# Swapping nanobody loop residues against a TerB family protein

The starting design is a 118-residue nanobody whose CDR loops sit against a helical face of a TerB family tellurite resistance protein from a Flavobacteriales bacterium. All structures and binding effects described here come from a structure prediction model, with no laboratory measurement behind them.

Target sequence: MEFSENREERIAILTMLTHVSDMDGNIDEREELLIRSIAIKLNIDEQTTDDILSGTLSAEIKAPTDEWDRIPYFQMCVMASGVNGDFNEKETLYCKRLGMRLGLRDATLDKAIELFKQYYPKSVPLDLLKKTFQVNHN

Starting nanobody: QVQLVQSGGGLVQAGGSLRLSCAASVRGSRIFKMGWYRQAPGKQRELVADITSRGKINYADSGKGRFTISRDNAKNTVYLQMNRLKPEDTAVYYCHALLPGLNILDAWGQGTQVTVSS

Predicted complex (target, then binder):
Amino acid sequence: MEFSENREERIAILTMLTHVSDMDGNIDEREELLIRSIAIKLNIDEQTTDDILSGTLSAEIKAPTDEWDRIPYFQMCVMASGVNGDFNEKETLYCKRLGMRLGLRDATLDKAIELFKQYYPKSVPLDLLKKTFQVNHN
Amino acid sequence: QVQLVQSGGGLVQAGGSLRLSCAASVRGSRIFKMGWYRQAPGKQRELVADITSRGKINYADSGKGRFTISRDNAKNTVYLQMNRLKPEDTAVYYCHALLPGLNILDAWGQGTQVTVSS
Repeated sequence: MEFSENREERIAILTMLTHVSDMDGNIDEREELLIRSIAIKLNIDEQTTDDILSGTLSAEIKAPTDEWDRIPYFQMCVMASGVNGDFNEKETLYCKRLGMRLGLRDATLDKAIELFKQYYPKSVPLDLLKKTFQVNHN
Repeated sequence: QVQLVQSGGGLVQAGGSLRLSCAASVRGSRIFKMGWYRQAPGKQRELVADITSRGKINYADSGKGRFTISRDNAKNTVYLQMNRLKPEDTAVYYCHALLPGLNILDAWGQGTQVTVSS
């Protein structure tokens, strides 16, 4: 499912996923695998992905500003990790770490994961995501 | 789809050397990690060594210091150089590749017998 035709936005999303806040933080090997899987879904080439992962390229200014606009990208993370249709605790933890980097609150992540489990192996339709999470807009 | 084709292996005397090769077929995807596992009779399959596309290497203790893994990203090929072989290295050696994608994929080679005689 394509959520944006804006390549700059897709690159900004990947950059957010790689952005660790501590000085000793490194992207875990499992997280990198997930990030590369998301890059493929977002139709971002390998060289651009490498540049983002190395810190050579950063383009956060085009990311969606509203939390609920970033939830479909979080669904991509969860769907990429769902090997064998099992939502084990280890894979859930890795996905939540990436969701936090997308700026999603912990309560939103938990609610989203519960919804994703109900639809697995299918993705939650975009209109249902908007309906479920947009209720908190002011 | 990824297909892994292994070559190398065979019978060698203790103290000898072998080089295993594994070439992957890929369609526009980069393989995240390639490596070697082995399974001796009556044992579980165990990691020998792996290497990521960015060159991070991990060796299991059993072959550390004797085995060298390397990777040619342009050819999507991984190599295992095994030196100072011991009878306990006798096993079927399997190539493994881990790929990113919509579904993360584990691909396995057909297996190559390595037999080390005393």

Numbering is sequential along each chain and follows no antibody scheme. In the binder's CDR1, Phe32 rests on target Glu29, Glu32, Leu33 and Arg36, while binder Arg30 and Lys33 form salt bridges with target Asp50 and Glu29, respectively. In CDR2, Arg54 pairs with target Glu32. CDR3 gathers Leu98, Pro100 and Ile104 around target Leu33.

## Trial 1: Ser53Tyr/Pro100Tyr

Ser53Tyr/Pro100Tyr improves predicted binding and becomes the running best. Binder Tyr100 keeps proline's packing against target Leu33, Arg36, Ser37 and Ile40 and adds a hydrogen bond to Glu46. In CDR2, Tyr53 hydrogen-bonds to target Arg36, where serine had no consistent partner.

Binder Arg54 also switches from target Glu32 to Asp50, and binder Leu102 leaves target Lys41. Tyrosine's reach and polar tip plausibly help at both sites, but neither swap can take the credit alone.

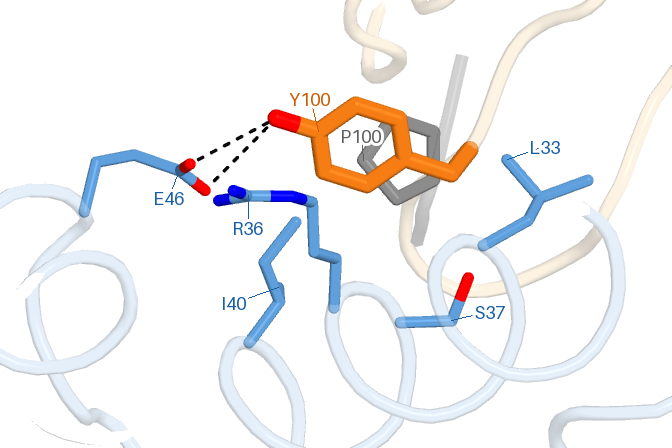
Pro100Tyr, with the old side chain in gray, the new one in orange and target Leu33, Arg36, Ser37, Ile40 and Glu46 in blue. Each close-up shows one of several predicted models, with close polar atoms joined by dashes; the text follows the consensus of the predictions, so the two can differ.

## Trial 2: Tyr53Asn/Ile104Gln

Tyr53Asn/Ile104Gln ranks far lower, and the model cannot place the nanobody reliably. In the running best, binder Ile104 nestles against target Leu33, Ser81 and Val83, and its backbone hydrogen-bonds to the target backbone at Gly82 and Asn84. Polar glutamine probably suits this greasy spot poorly, and asparagine may be too short to reach target Arg36.

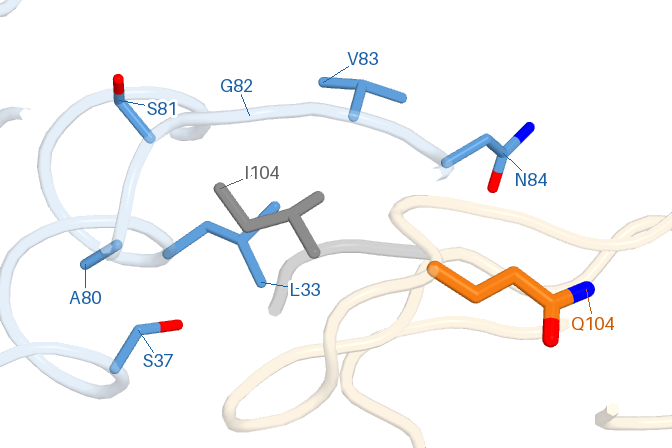
Ile104Gln overlaid on the earlier pose, near target Leu33, Ser81, Val83 and Asn84.

## Trial 3: Ile104Pro/Leu105Ile

With Ile104Pro/Leu105Ile, the modelled interaction gets much weaker and no dependable pose emerges. Proline lacks a backbone NH, so it could disrupt CDR3's pairing with the target loop at Gly82 and Asn84. Binder Leu105 only grazes target Asn84, making its replacement the less likely cause.

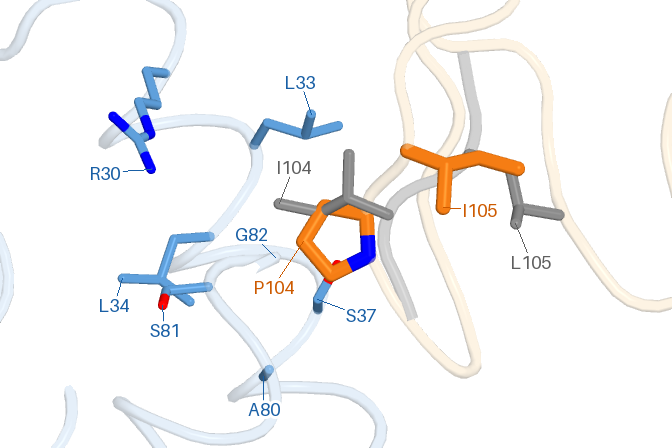
Ile104Pro/Leu105Ile with target Leu33, Leu34, Ser81 and Gly82.

## Trial 4: Tyr53Ile/Tyr100Lys

Tyr53Ile/Tyr100Lys sharply reduces predicted binding and leaves the placement uncertain. Isoleucine's side chain cannot hydrogen-bond to target Arg36. Lysine removes the ring lying along the target helix and could bring a positive charge close to that same arginine.

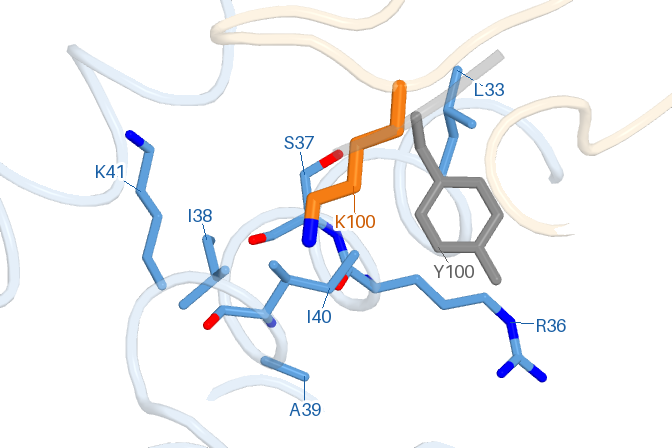
Tyr100Lys superimposed on the earlier pose, beside target Leu33, Arg36, Ser37 and Ile40.

## Trial 5: Gly101Phe/Leu105Thr

Gly101Phe/Leu105Thr ranks well below the running best, without a trustworthy pose. Both original CDR3 residues touch lightly, glycine at target Ser37 and Ile40 and leucine at target Asn84, so lost contacts explain little. The loop may need glycine's small size or flexibility.

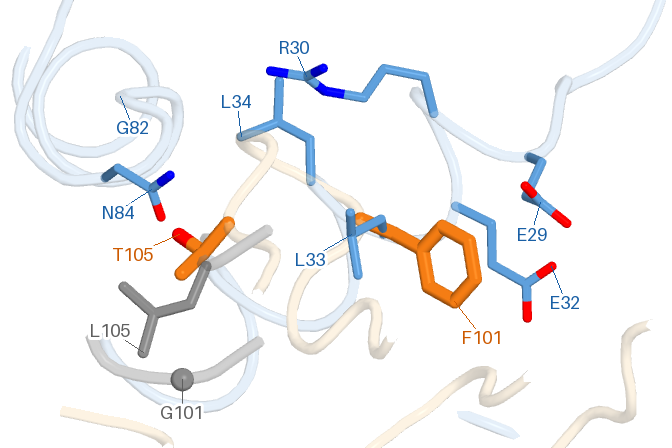
Gly101Phe/Leu105Thr placed on the earlier pose, with target Leu33, Leu34, Gly82 and Asn84.

## Trial 6: Tyr53Phe/Tyr100Phe

Tyr53Phe/Tyr100Phe weakens the modelled interaction. Both rings find packing, binder Phe53 against target Arg36 and binder Phe100 against target Leu33, Arg36 and Ile40. However, the hydrogen bonds to target Arg36 and Glu46 disappear, along with the Ser37 contact. Only the hydroxyls are removed, which suggests that at least one of them matters.

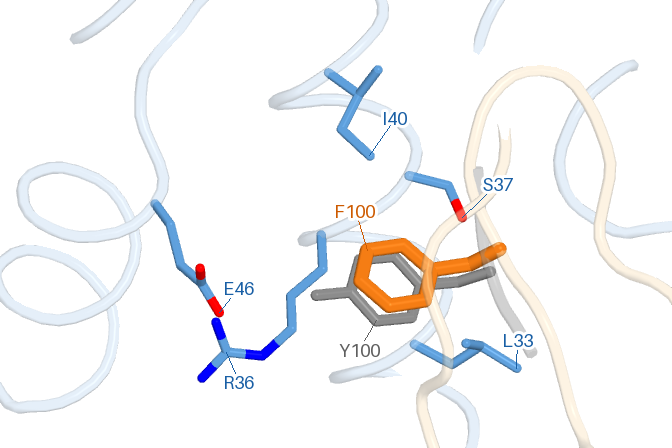
Tyr100Phe among target Leu33, Arg36, Ser37, Ile40 and Glu46.

## Trial 7: Phe32Arg/Tyr53Gln

After Phe32Arg/Tyr53Gln, predicted binding is greatly reduced and the docking is unclear. Binder Phe32 normally covers target Leu33 and its charged neighbors. Arginine might pair with the glutamates there, but it gives up the ring and risks repulsion from target Arg36. Flexible glutamine may also hold Arg36 less well than tyrosine.

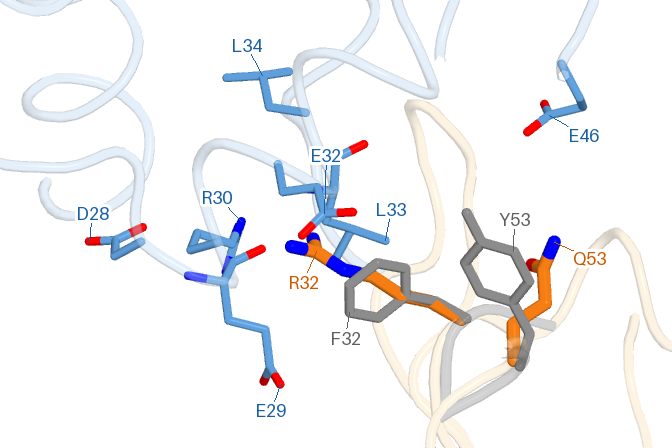
Phe32Arg/Tyr53Gln overlaid on the earlier pose, near target Glu29, Glu32, Leu33 and Glu46.

## Trial 8: Tyr53Arg/Ile104Pro

Tyr53Arg/Ile104Pro ranks much lower, with no reliable complex to inspect. Judging from the old contacts, arginine replaces a hydrogen-bond partner of target Arg36 with a like charge, while proline again threatens CDR3's hold on the target loop.

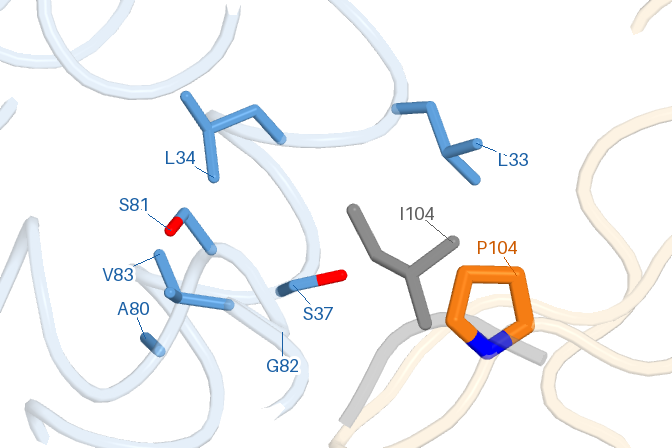
Ile104Pro beside target Leu33, Ser81, Gly82 and Val83.

## Trial 9: Arg54Glu/Gly101Pro

Arg54Glu/Gly101Pro makes the modelled interaction far weaker, and the pose is unresolved. Glutamate could relieve the repulsion between binder Arg54 and target Arg36, but it forfeits the salt bridge to target Asp50. Proline restricts the CDR3 backbone where glycine left it free. Either could be responsible.

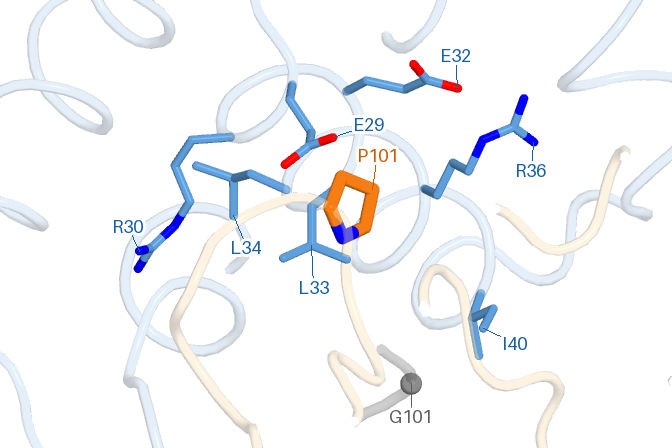
Gly101Pro superimposed on the earlier pose, with target Leu33, Arg36 and Ile40.

## Trial 10: Tyr53Lys/Ile104Pro

Tyr53Lys/Ile104Pro reduces predicted binding. This time the new contacts can be read: binder Pro104 keeps none of isoleucine's packing or backbone bonds, supporting the earlier suspicion about proline. Binder Lys53 forms a salt bridge with target Glu46 but sits near positive Arg36. Meanwhile, binder Arg30 and Arg54 lose their bridges to target Glu46 and Asp50.

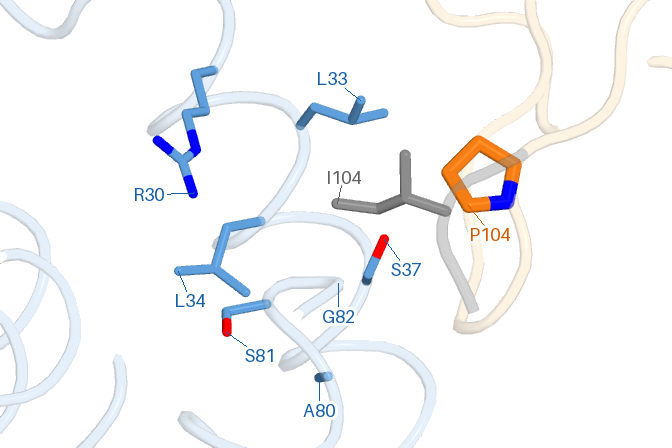
Ile104Pro with target Leu33, Leu34, Ala80, Ser81 and Gly82.

## Trial 11: Lys33Arg/Asp106Gly

Lys33Arg/Asp106Gly ranks far lower and yields no convincing pose. Arginine keeps the charge that binder Lys33 offers target Glu29, though with a different shape. Binder Asp106 bonds to target Asn84 through its backbone, which glycine could also do. The contacts do not explain so large a drop, although glycine might loosen CDR3.

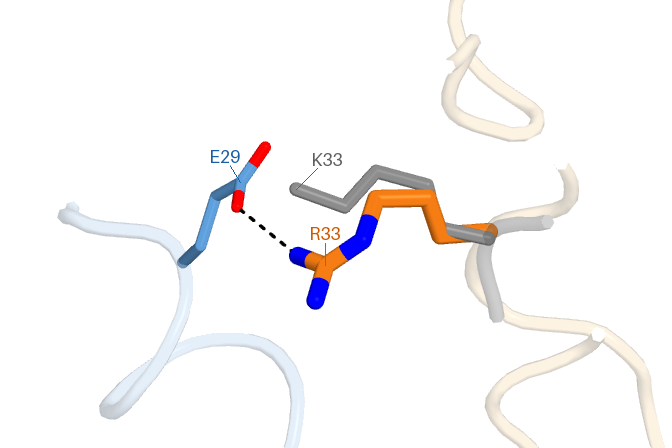
Lys33Arg next to target Glu29.

## Trial 12: Thr52Arg/Asp106Glu

Thr52Arg/Asp106Glu strengthens the modelled interaction, and both swaps join the tyrosines in the running best. In CDR2, Thr52 had no lasting contact, whereas the longer, positive Arg52 forms a salt bridge with target Glu29. Binder Glu106 keeps the backbone bond to target Asn84. The new bridge is the likelier explanation, though it is not tested separately.

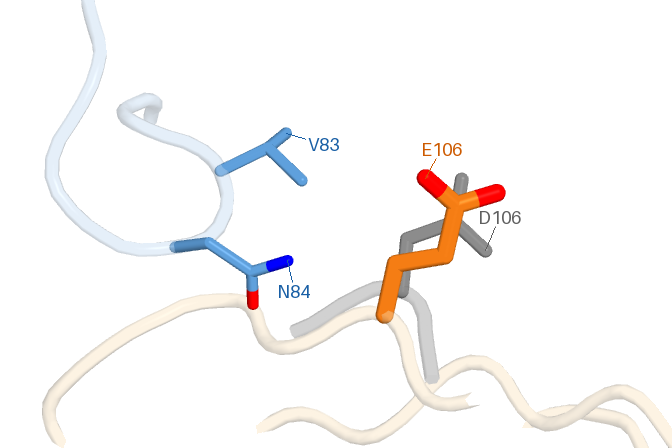
Asp106Glu beside target Val83 and Asn84.

## Trial 13: Phe32Ser/Glu106Asp

Phe32Ser/Glu106Asp ranks lower than the new running best. Binder Ser32 still touches target Leu33 but loses the ring's contacts with Glu29, Glu32 and Arg36. Binder Tyr53 also loses its current partners, target Arg36 and Glu46. Binder Asp106 trades the backbone bond to target Asn84 for a salt bridge with target Arg30. The missing ring plausibly outweighs that new pairing.

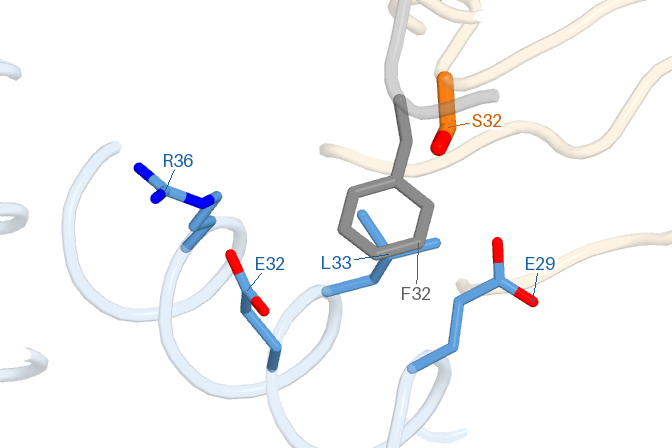
Phe32Ser among target Glu29, Glu32, Leu33 and Arg36.

## Trial 14: Arg30Glu/Tyr100Ile

With Arg30Glu/Tyr100Ile, predicted binding is reduced. Reversing the charge at binder position 30 turns a salt bridge with target Glu46 into a close approach of negative charges, and packing against target Ile40 is lost there. Binder Ile100 still meets target Leu33, Arg36 and Ile40 but misses Ser37. Repulsion and thinner packing may both contribute.

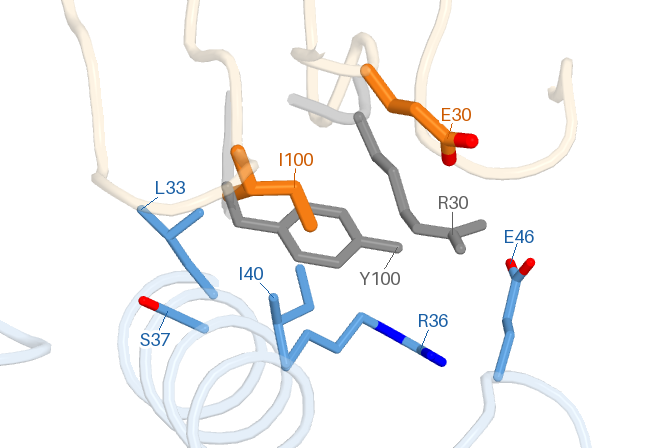
Arg30Glu/Tyr100Ile with target Leu33, Arg36, Ile40 and Glu46.

## Trial 15: Tyr53Phe/Ile104Arg

Tyr53Phe/Ile104Arg greatly weakens the modelled interaction, leaving the binding mode uncertain. Binder Ile104 now lies among target Leu33, Leu34, Ser81 and Val83, a mostly nonpolar setting likely to disfavor a long, charged arginine. Phenylalanine also removes the hydroxyl that binder Tyr53 can offer target Glu46.

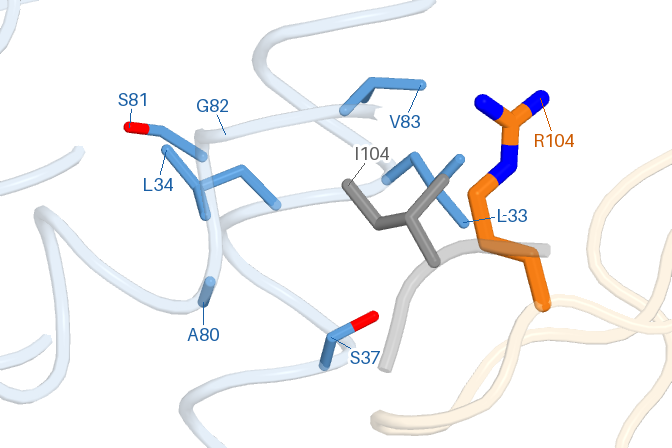
Ile104Arg near target Leu33, Leu34, Ser81 and Val83.

## Trial 16: Arg30Ser/Ile104Pro

Arg30Ser/Ile104Pro falls far down the ranking and cannot be docked with confidence. Serine cannot reproduce binder Arg30's salt bridge to target Glu46, and proline probably loosens the grip on the target loop around Asn84. Separate parts of the interface may thus suffer together.

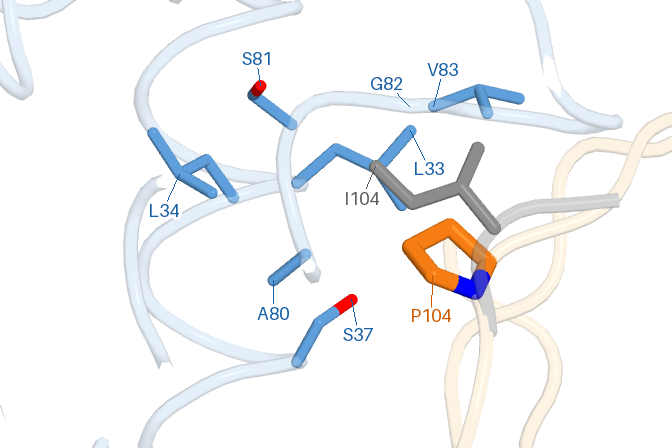
Ile104Pro alongside target Leu33, Leu34, Ser81 and Val83.

## Trial 17: Ser29His/Leu105Ile

Ser29His/Leu105Ile ranks higher and is carried forward. Neither serine nor histidine at CDR1 position 29 makes a stable target contact, and binder Ile105 brushes target Asn84 just as leucine did, so direct contacts leave the gain unexplained. Binder Leu102 does regain packing against target Lys41, perhaps through a shift in the loop. Tolerance of Ile105 here also points toward proline as the problem in trial 3.

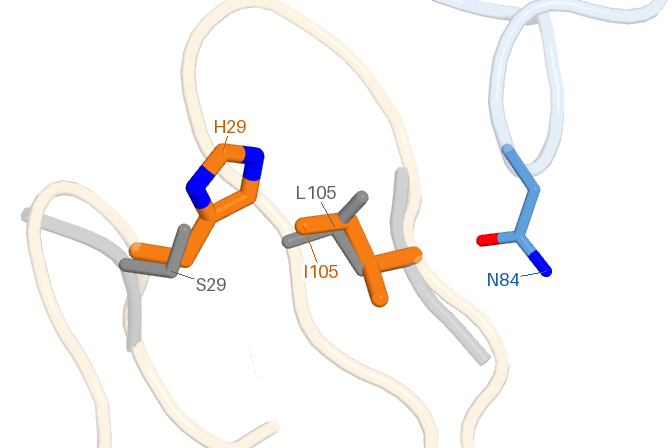
Ser29His/Leu105Ile with target Asn84.

## Trial 18: Phe32Gly/Tyr100Lys

Phe32Gly/Tyr100Lys reduces predicted binding steeply, and no credible pose remains. The swaps remove the rings that share target Leu33 and Arg36, together with tyrosine's hydrogen bond to target Glu46. Lysine might pair with Glu46, but neither it nor glycine is likely to replace that broad packing surface.

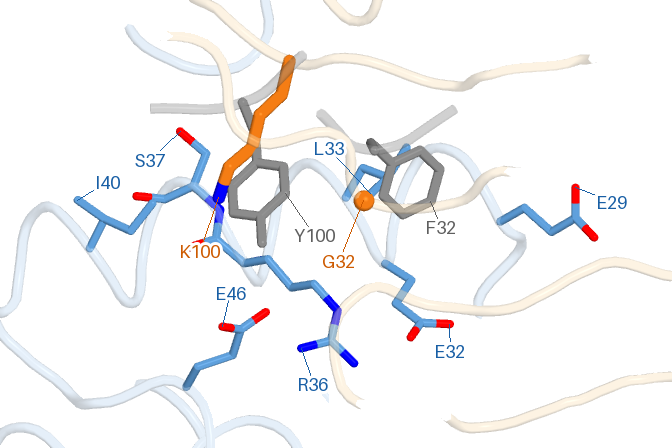
Phe32Gly/Tyr100Lys among target Glu29, Leu33, Arg36, Ile40 and Glu46.

## The final design

The overall best comes from trial 17 and ranks far higher than the start, with a confidently predicted interface. It carries Ser29His/Thr52Arg/Ser53Tyr/Pro100Tyr/Leu105Ile/Asp106Glu.

Final nanobody: QVQLVQSGGGLVQAGGSLRLSCAASVRGHRIFKMGWYRQAPGKQRELVADIRYRGKINYADSGKGRFTISRDNAKNTVYLQMNRLKPEDTAVYYCHALLYGLNIIEAWGQGTQVTVSS

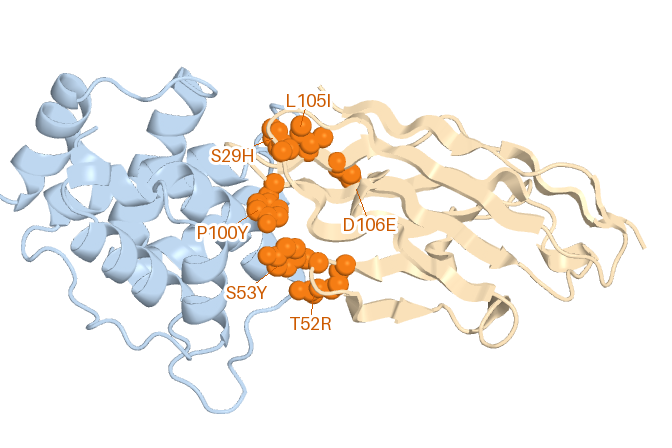
The whole final complex, with the target in pale blue, the binder in pale orange and side chains that differ from the start as orange spheres.

## What this target wants from a binder

The predictions favor a hydrophobic core around target Leu33. Binder Phe32 and Tyr100 lay aromatic rings along that helix, while Ile104 supplies a branched nonpolar side chain and a backbone able to pair with target Gly82 and Asn84. Tyrosines at binder positions 53 and 100 are preferred over a pair of phenylalanines, and in the final model they hydrogen-bond to target Asp50 and Glu46, respectively.

Around this core, the models favor positive residues facing the target's acids: binder Lys33 at target Glu29, binder Arg52 at target Glu29 and Glu32, and binder Arg30 near target Glu46.

Because swaps come in pairs, advice on any single position is an inference. On the binder, the predictions argue against proline, glutamine or arginine at 104, losing the ring at 32 or 100, and an acid at 30. More tentatively, they favor keeping Gly101 small and flexible, keeping Arg54, and avoiding a positive charge at 53, beside target Arg36.